An arginine on a helix of the target, a stress-response A/B barrel domain-containing protein from Rhodobacterales, reaches in among the acidic and aromatic side chains of a nanobody. That nanobody is our binder.

Target sequence: MIRHIAFFSAIDPNDLDEIEAGLWILKDNPHALRFSVARNLAVDEIPGPHPDFVVMADIKDTAALAAYKAHPLYAESIRRVRPLRDIRVAADLMVEDPS

Starting binder: EVQLVESGGGLVQAGGSLRLFCAASGFTYSKAESAWLRQAPGKRREWVADIEPDGDIYYADSVKDRFTISRDNAKNTVSLQMNSLKPEDTAIYFCARENVEYIGGIINIAGARRYWGQGTQVTVSS

In silico complex, binder last:
């Protein structure tokens, strides 16, 4: 199983709610077995810019990850979020199935 | 030192074409995401197009099929070919690029930041 993790930041903090909503539409992507969006608690004192959001999706395999990115909801999330976000950094982890 | 420099802006008649260039220097990772944004007077900054490190390309609906983003890694440049220009395309065009720091082969998210160019003016007359 693949755990897809993405970090996002906003250009303008007034757009945080709109970005969050645009990320949450991915919950209905059928290739996301689990899905969440969370705001960064911002409790880490390491200097530098910090992301505003963390997105996590559990996806079956690399074929499903490709299908996740090809899904119309992925394109719609991009259309809503990309005008407003600044940083996007993503990683894909191999994890064991939950059972 | 990190720099982004836009060029290729100017005055053009509606229906015409322009090609913008963004030259990058001082970046530590050449496969970072690159984007074009624009700002018309009195309006919020608007995303136009971007190209991801893996080569995936995305366009705003208002420019789709008229604009083409491309990247030349050998020249460390990103360009925007703008065809069928409309008066609505009049704006200052900015390029933006992520610089992501790697320490010991590990991405440093806290050191990640986006750099912006000074902008180049595009004016489309009717």
């Amino acid at each position: 199983m693949i755990r897809h993790i993405a970090f996002f930041s906003a250009i303008d903090p007034n757009d945080l709610d709109e970005i969050e909503a645009g990320l949450w539409i991915l919950k209905d992507n059928p290739h996301a077995l689990r899905f969440s969006v969370a705001r960064n608690l911002a409790v880490d004192e390491i200097p530098g810019p910090h992301p505003d959001f963390v997105v996590m999706a559990d996806i079956k395999d690399t074929a499903a990850l490709a299908a996740y990115k090809a899904h119309p909801l992925y394109a719609e999330s991009i259309r809503r979020v990309r005008p407003l976000r600044d940083i996007r950094v993503a990683a894909d982890l191999m994890v064991e199935d939950p059972s | 030192e990190v720099q982004l420099v836009e060029s290729g802006g100017g005055l053009v008649q509606a229906g015409g074409s322009l090609r913008l260039f963004c030259a990058a220097s001082g970046f530590t990772y050449s496969k970072a995401e690159s984007a074009w944004l624009r700002q018309a007077p009195g309006k919020r900054r608007e995303w136009v197009a971007d190209i991801e490190p893996d080569g995936d390309i995305y366009y705003a609906d208002s420019v789709k099929d008229r604009f083409t983003i491309s990247r030349d890694n050998a020249k460390n440049t990103v360009s925007l070919q703008m065809n069928s220009l409309k008066p609505e395309d009049t704006a200052i065009y900015f390029c933006a690029r992520e610089n992501v720091e790697y320490i010991g082969g590990i991405i440093n998210i806290a050191g990640a930041r986006r750099y912006w160019g000074q902008g180049t003016q595009v004016t489309v007359s009717s």

Every structure and binding effect here is computed, not measured. Numbering runs sequentially along each chain rather than by an antibody scheme. Each round makes one edit to the template, the best binder so far.

## Round 1: D50Y

Q: Binder D50, in CDR2, lies against target R82 and forms salt bridges with R82 and R85. With D50Y, would the complex be more or less stable?

A: Far less stable, by prediction. No reliable binding pose emerges, probably because a bulky neutral ring replaces an acid suited to the arginines.

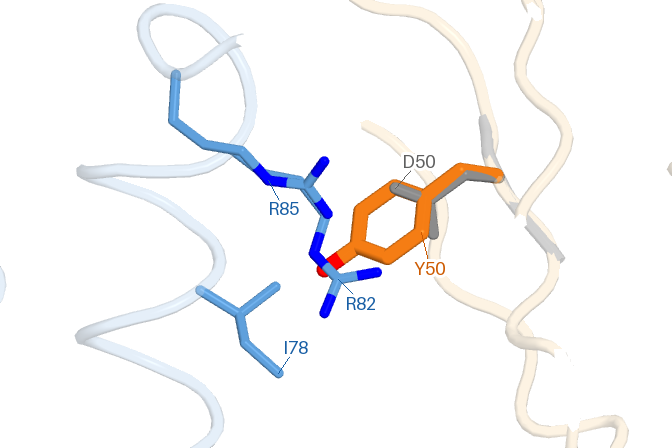
D50Y overlaid on the earlier pose near target I78, R82 and R85, with the old side chain gray, the new orange and target residues blue. Only one of the repeated predictions is pictured each time, with dashes for its possible hydrogen bonds; the discussion ignores those that don't recur across predictions.

## Round 2: A112Y

Q: Binder A112, in CDR3, grazes target P49, I87 and V89. How does A112Y measure up to the template?

A: It is predicted to underperform. Its placement on the target becomes uncertain, which suggests there is too little room for tyrosine.

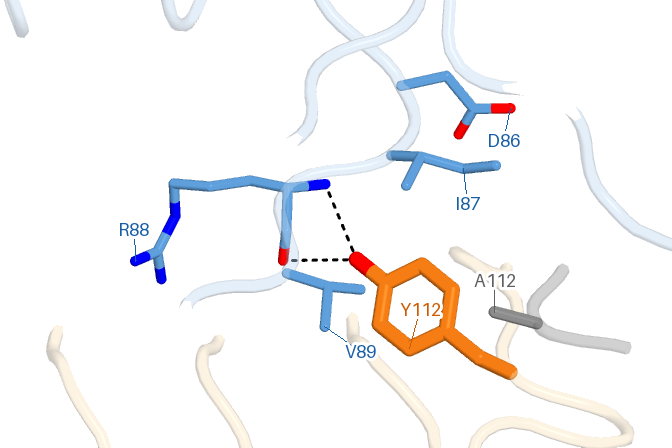
A112Y beside target D86, I87, R88 and V89.

## Round 3: I109V

Q: Binder I109, in CDR3, rests on target F7 and V89. Following I109V, how does binding compare?

A: Modelled binding is comparable, so the template stays. Valine keeps those partners and adds target P51, so a smaller hydrophobic group seems sufficient.

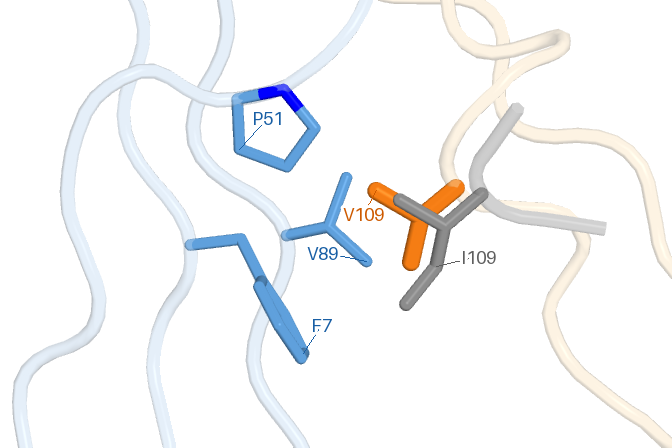
I109V with target F7, P51 and V89.

## Round 4: E52D

Q: Binder E52, in CDR2, forms salt bridges with target R82 and R88. What is the expected effect of E52D?

A: Essentially none, and E52 remains. The shorter acid loses target R88 but still pairs with R82, perhaps the more important partner.

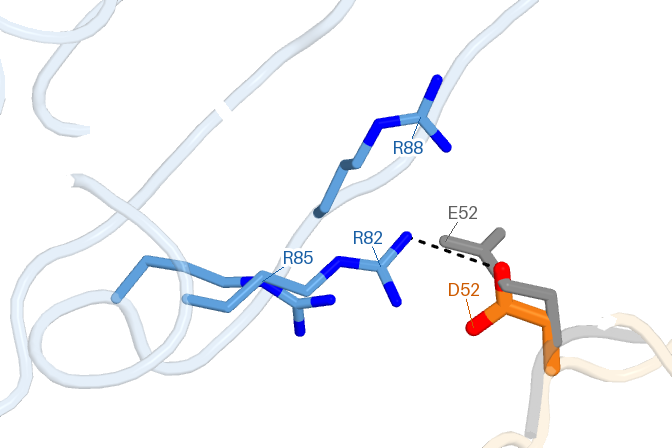
E52D with target R82, R85 and R88.

## Round 5: I107P

Q: Binder I107, in CDR3, only brushes target V89. Would I107P make the complex more or less stable?

A: Far more stable in the prediction, and P107 enters the template. Proline settles against target V89, and its rigid ring may steady the loop. Elsewhere, binder Y58 gains contact with target Y74 and a hydrogen bond to the K69 backbone, while binder I109 leaves target F7.

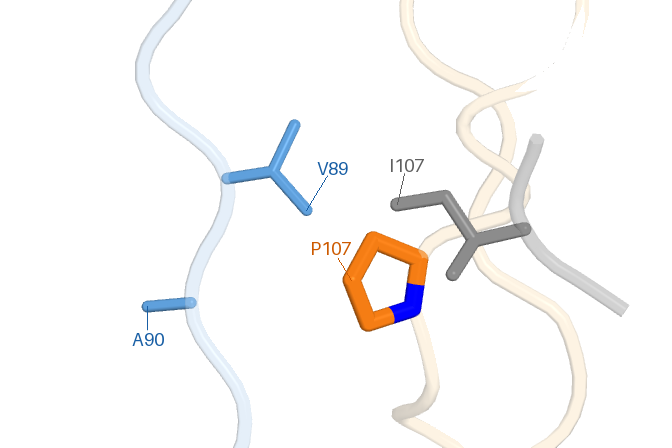
I107P near target V89 and A90, with the old binder overlaid on the new pose.

## Round 6: D50T

Q: Binder D50 now lies against target R82 and pairs with its charge. How would you rate D50T against the template?

A: It is predicted to fall far short, with no dependable pose. Threonine is small, so the lost charge explains this and D50Y better than bulk alone.

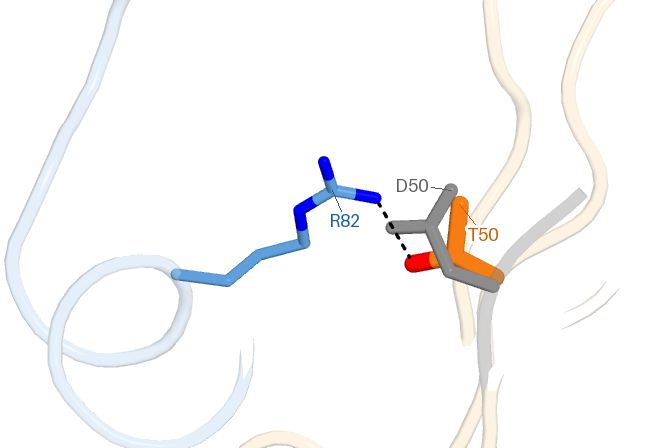
D50T beside target R82.

## Round 7: E98W

Q: Binder E98, in CDR3, forms a salt bridge with target R85. After E98W, how does binding compare?

A: Predicted binding is far worse, and the binder cannot be placed with confidence. The large indole may crowd a spot suited to a slimmer polar group.

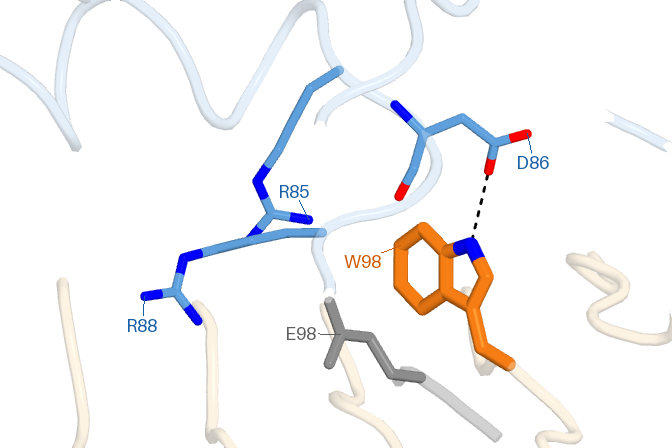
E98W with target R85, D86 and R88.

## Round 8: I106L

Q: Binder I106, in CDR3, has no consistent target partner. What should we expect from I106L?

A: No real effect is expected, and I106 stays. Leucine finds no lasting contact either, which probably explains the tie.

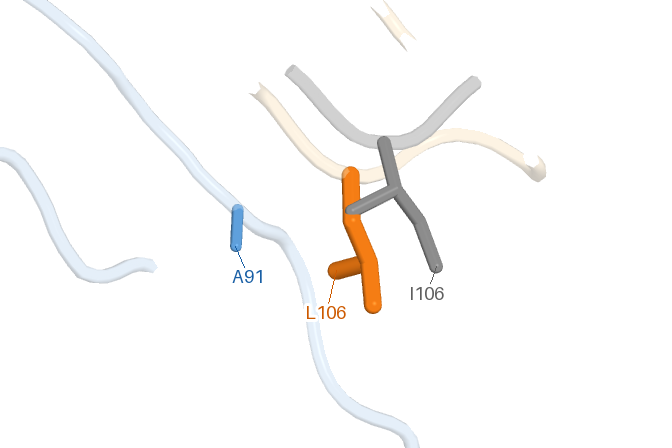
I106L near target A91.

## Round 9: Y58W

Q: Binder Y58, in CDR2, leans on target Y74 and I78 and hydrogen-bonds to the K69 backbone. With Y58W, would stability rise or fall?

A: Computed stability falls. Tryptophan touches target Y74, I78 and R82 but loses the hydrogen bond, a plausible cause. Salt bridges from binder E33 to target R82 and binder R44 to target E18 also disappear.

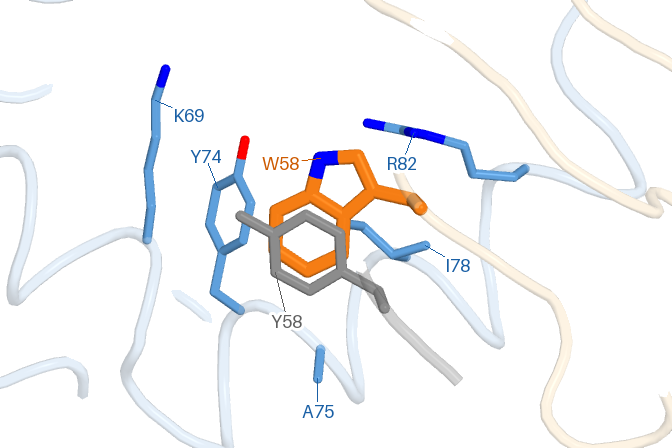
Y58W among target K69, Y74, A75, I78 and R82.

## Round 10: D56S

Q: Binder D56, in CDR2, makes only glancing contact with target K69. How does D56S fare against the template?

A: It is predicted to underperform by a wide margin. Serine has no regular partner, binder Y58 and R114 lose hydrogen bonds to the backbone of target K69 and R82 respectively, and binder L37 leaves target P83. Attraction between acid and lysine may help seat the binder, though so faint a contact hardly explains the size of the drop.

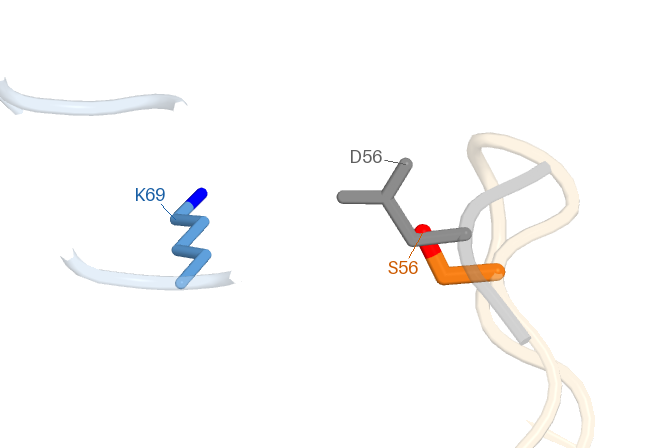
D56S near target K69.

## Round 11: E98Q

Q: Binder E98 pairs with the charge of target R85. Following E98Q, how does binding compare?

A: Modelled binding is better, and Q98 joins P107 in the template. Glutamine hydrogen-bonds to target R85 and the R88 backbone while fitting against I87 and R88. Binder V100 now meets target V89, and binder Y102 bonds to the backbone of target A90, though binder E33 loses its bridge to target R82. An amide can donate hydrogen bonds as well as accept them, which may suit this strand without tryptophan's bulk.

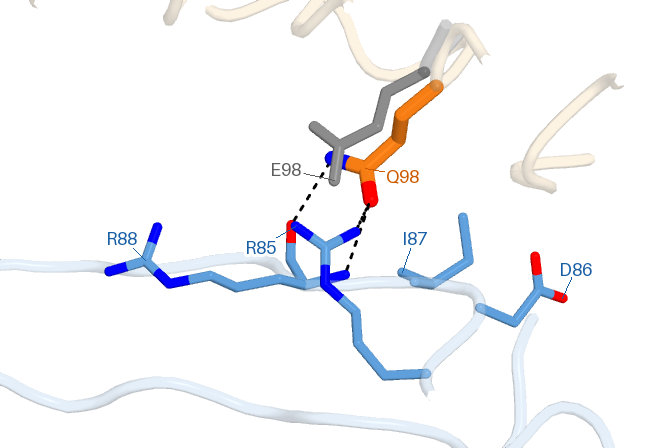
E98Q with target R85, D86, I87 and R88.

## Round 12: Y58V

Q: Binder Y58 still touches target Y74 and I78 and bonds to the K69 backbone. What is the expected effect of Y58V?

A: It is expected to diminish binding. Valine contacts target A75 and I78 but misses Y74 and K69. Like tryptophan, it lacks the hydroxyl that probably helps tyrosine here.

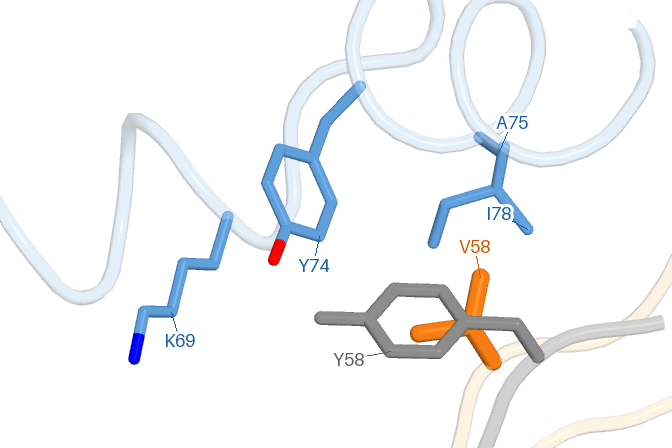
Y58V among target K69, Y74, A75 and I78.

## Round 13: R113G

Q: Binder R113, in CDR3, skims target D86 and I87. Would R113G leave the complex more or less stable?

A: Much less stable, as modelled. Glycine only brushes target I87, binder R114 stops packing against target R82, and binder Y58 loses its bond to target K69. Direct contacts explain little, but glycine may loosen the loop.

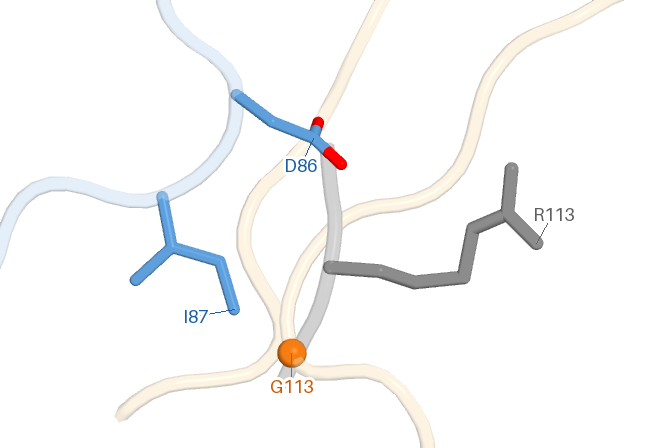
R113G beside target D86 and I87.

## Round 14: N108D

Q: Binder N108, in CDR3, makes no sustained target contact. How would you judge N108D against the template?

A: It is predicted to match the template and is not adopted. Aspartate also goes unpartnered, so its charge probably lies too far away to help.

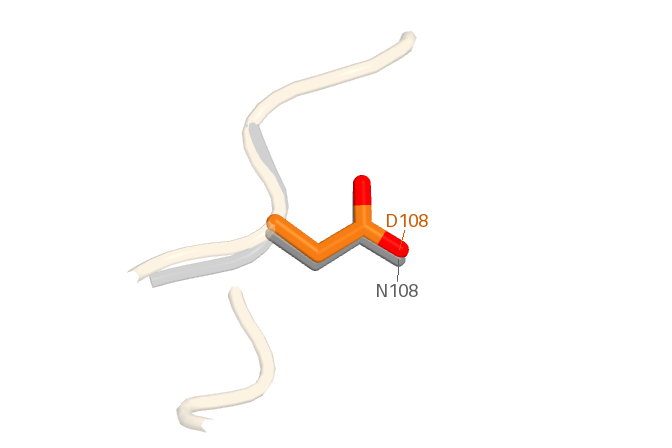
N108D, with no target residue close enough to draw.

## Round 15: R113H

Q: Binder R113 lightly touches target D86 and I87. After R113H, how does binding compare?

A: Computed binding is worse, even though histidine hydrogen-bonds to target D86. Glycine and the mostly neutral histidine both give up a positive charge near that acid, a possible shared cost that the contacts do not establish.

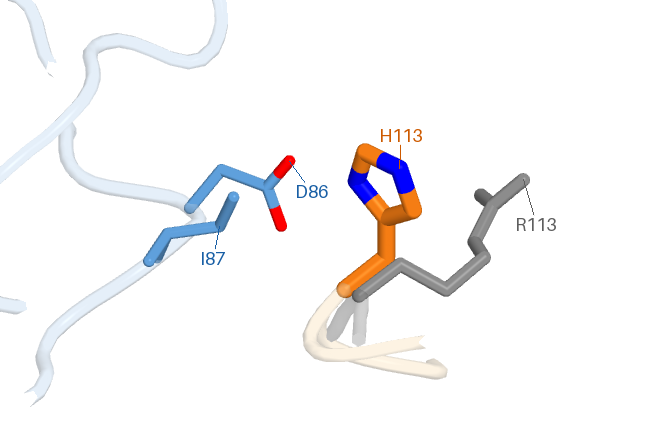
R113H beside target D86 and I87.

## Round 16: R114E

Q: Binder R114, in CDR3, hydrogen-bonds to the backbone of target R82 and R85, close to their like charges. It also presses against target R82 and D86, bonding to D86 through its own backbone. What should R114E do?

A: It is expected to have no net effect, so R114 stays. Glutamate forms salt bridges with target R82 and R85 and keeps the D86 contacts. Losses may cancel the gain: arginine's bonds to those arginines go, as do binder E52's bridge to target R82 and binder Y58's bond to target K69.

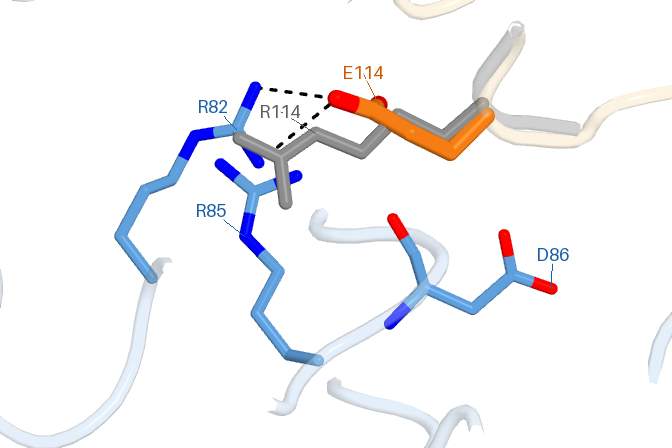
R114E with target R82, R85 and D86.

## Round 17: D50F

Q: Binder D50 holds a salt bridge to target R82. With D50F, would the complex gain or lose stability?

A: It is predicted to lose a great deal, and no trustworthy pose results. As with tyrosine and threonine, the missing carboxylate is the likely cause.

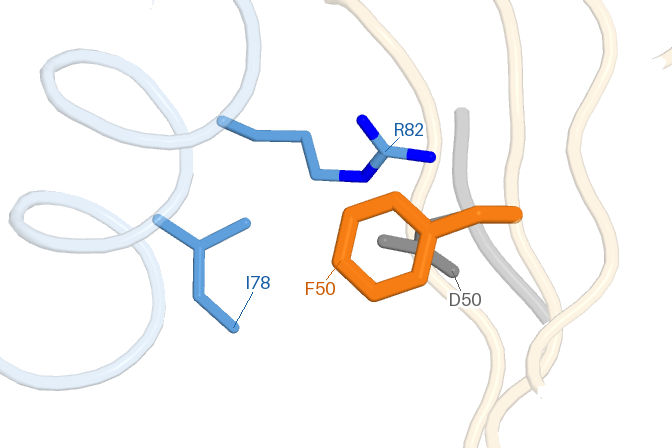
D50F near target I78, R82 and R85.

## Round 18: E52K

Q: Binder E52 also pairs with target R82. How does E52K perform against the template?

A: Far below it, by prediction, with no settled placement on the target. Since aspartate is tolerated here, lysine's positive charge probably repels the target's arginines.

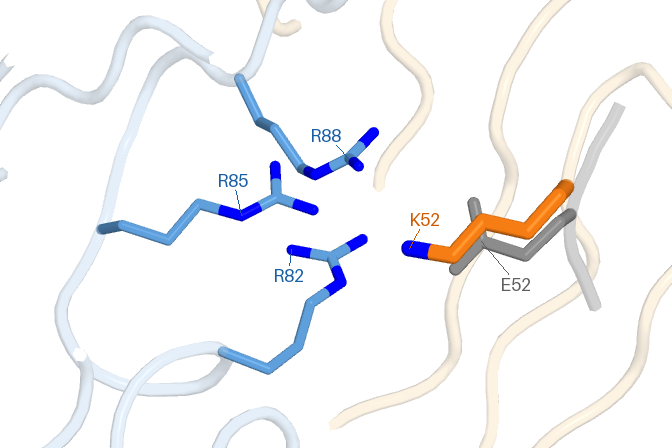
E52K with target R82, R85 and R88.

## Round 19: P53A

Q: Binder P53, in CDR2, has no persistent contact with the target. Following P53A, how does binding compare?

A: Predicted binding is comparable, and the template is unchanged. Alanine gains no partner, and the loop apparently manages without proline's rigidity.

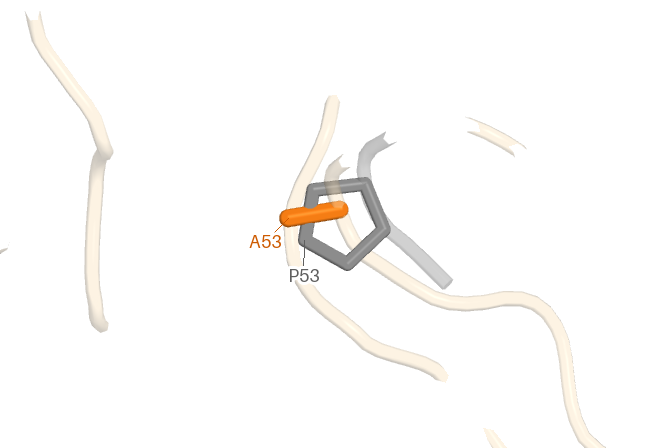
P53A, with no target residue near enough to show.

## What the target wants

The best design carries I107P and E98Q and is predicted to bind far better than the starting nanobody.

Final binder: EVQLVESGGGLVQAGGSLRLFCAASGFTYSKAESAWLRQAPGKRREWVADIEPDGDIYYADSVKDRFTISRDNAKNTVSLQMNSLKPEDTAIYFCARQNVEYIGGIPNIAGARRYWGQGTQVTVSS

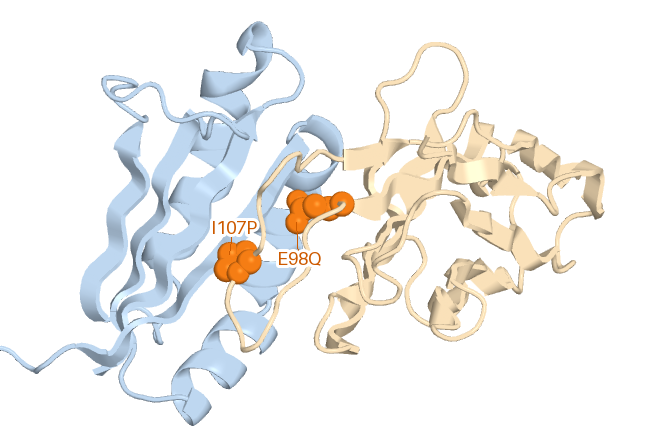
The whole final complex, with the target pale blue, the binder pale orange and side chains that differ from the start as orange spheres.

The predictions favor acids at binder positions 50 and 52, facing target R82: aspartate at 50, and either aspartate or glutamate at 52. Nearby, they favor binder D56 close to target K69, and a tyrosine at 58 that both covers target Y74 and I78 and reaches the K69 backbone. Binder W47 and L37 lie against the target helix around P83, while binder E33 and R44 pair with target R85 and E18, though no edit tests these positions.

Along the target strand from D86 to A90, the predictions favor close fit and hydrogen bonding. In the binder, that means glutamine at 98, proline at 107, isoleucine or valine at 109, a small residue at 112 and arginine at 113. Position 114 accepts arginine or glutamate, and 53, 106 and 108 tolerate the edits tried.

They disfavor removing the acid at binder position 50 or 56, reversing the charge at 52, placing large rings at 98 or 112, and replacing Y58 or R113. Extra negative charge is no general recipe for this arginine-rich site: an acid only ties at 114, and at 98 the neutral amide gives better predicted binding.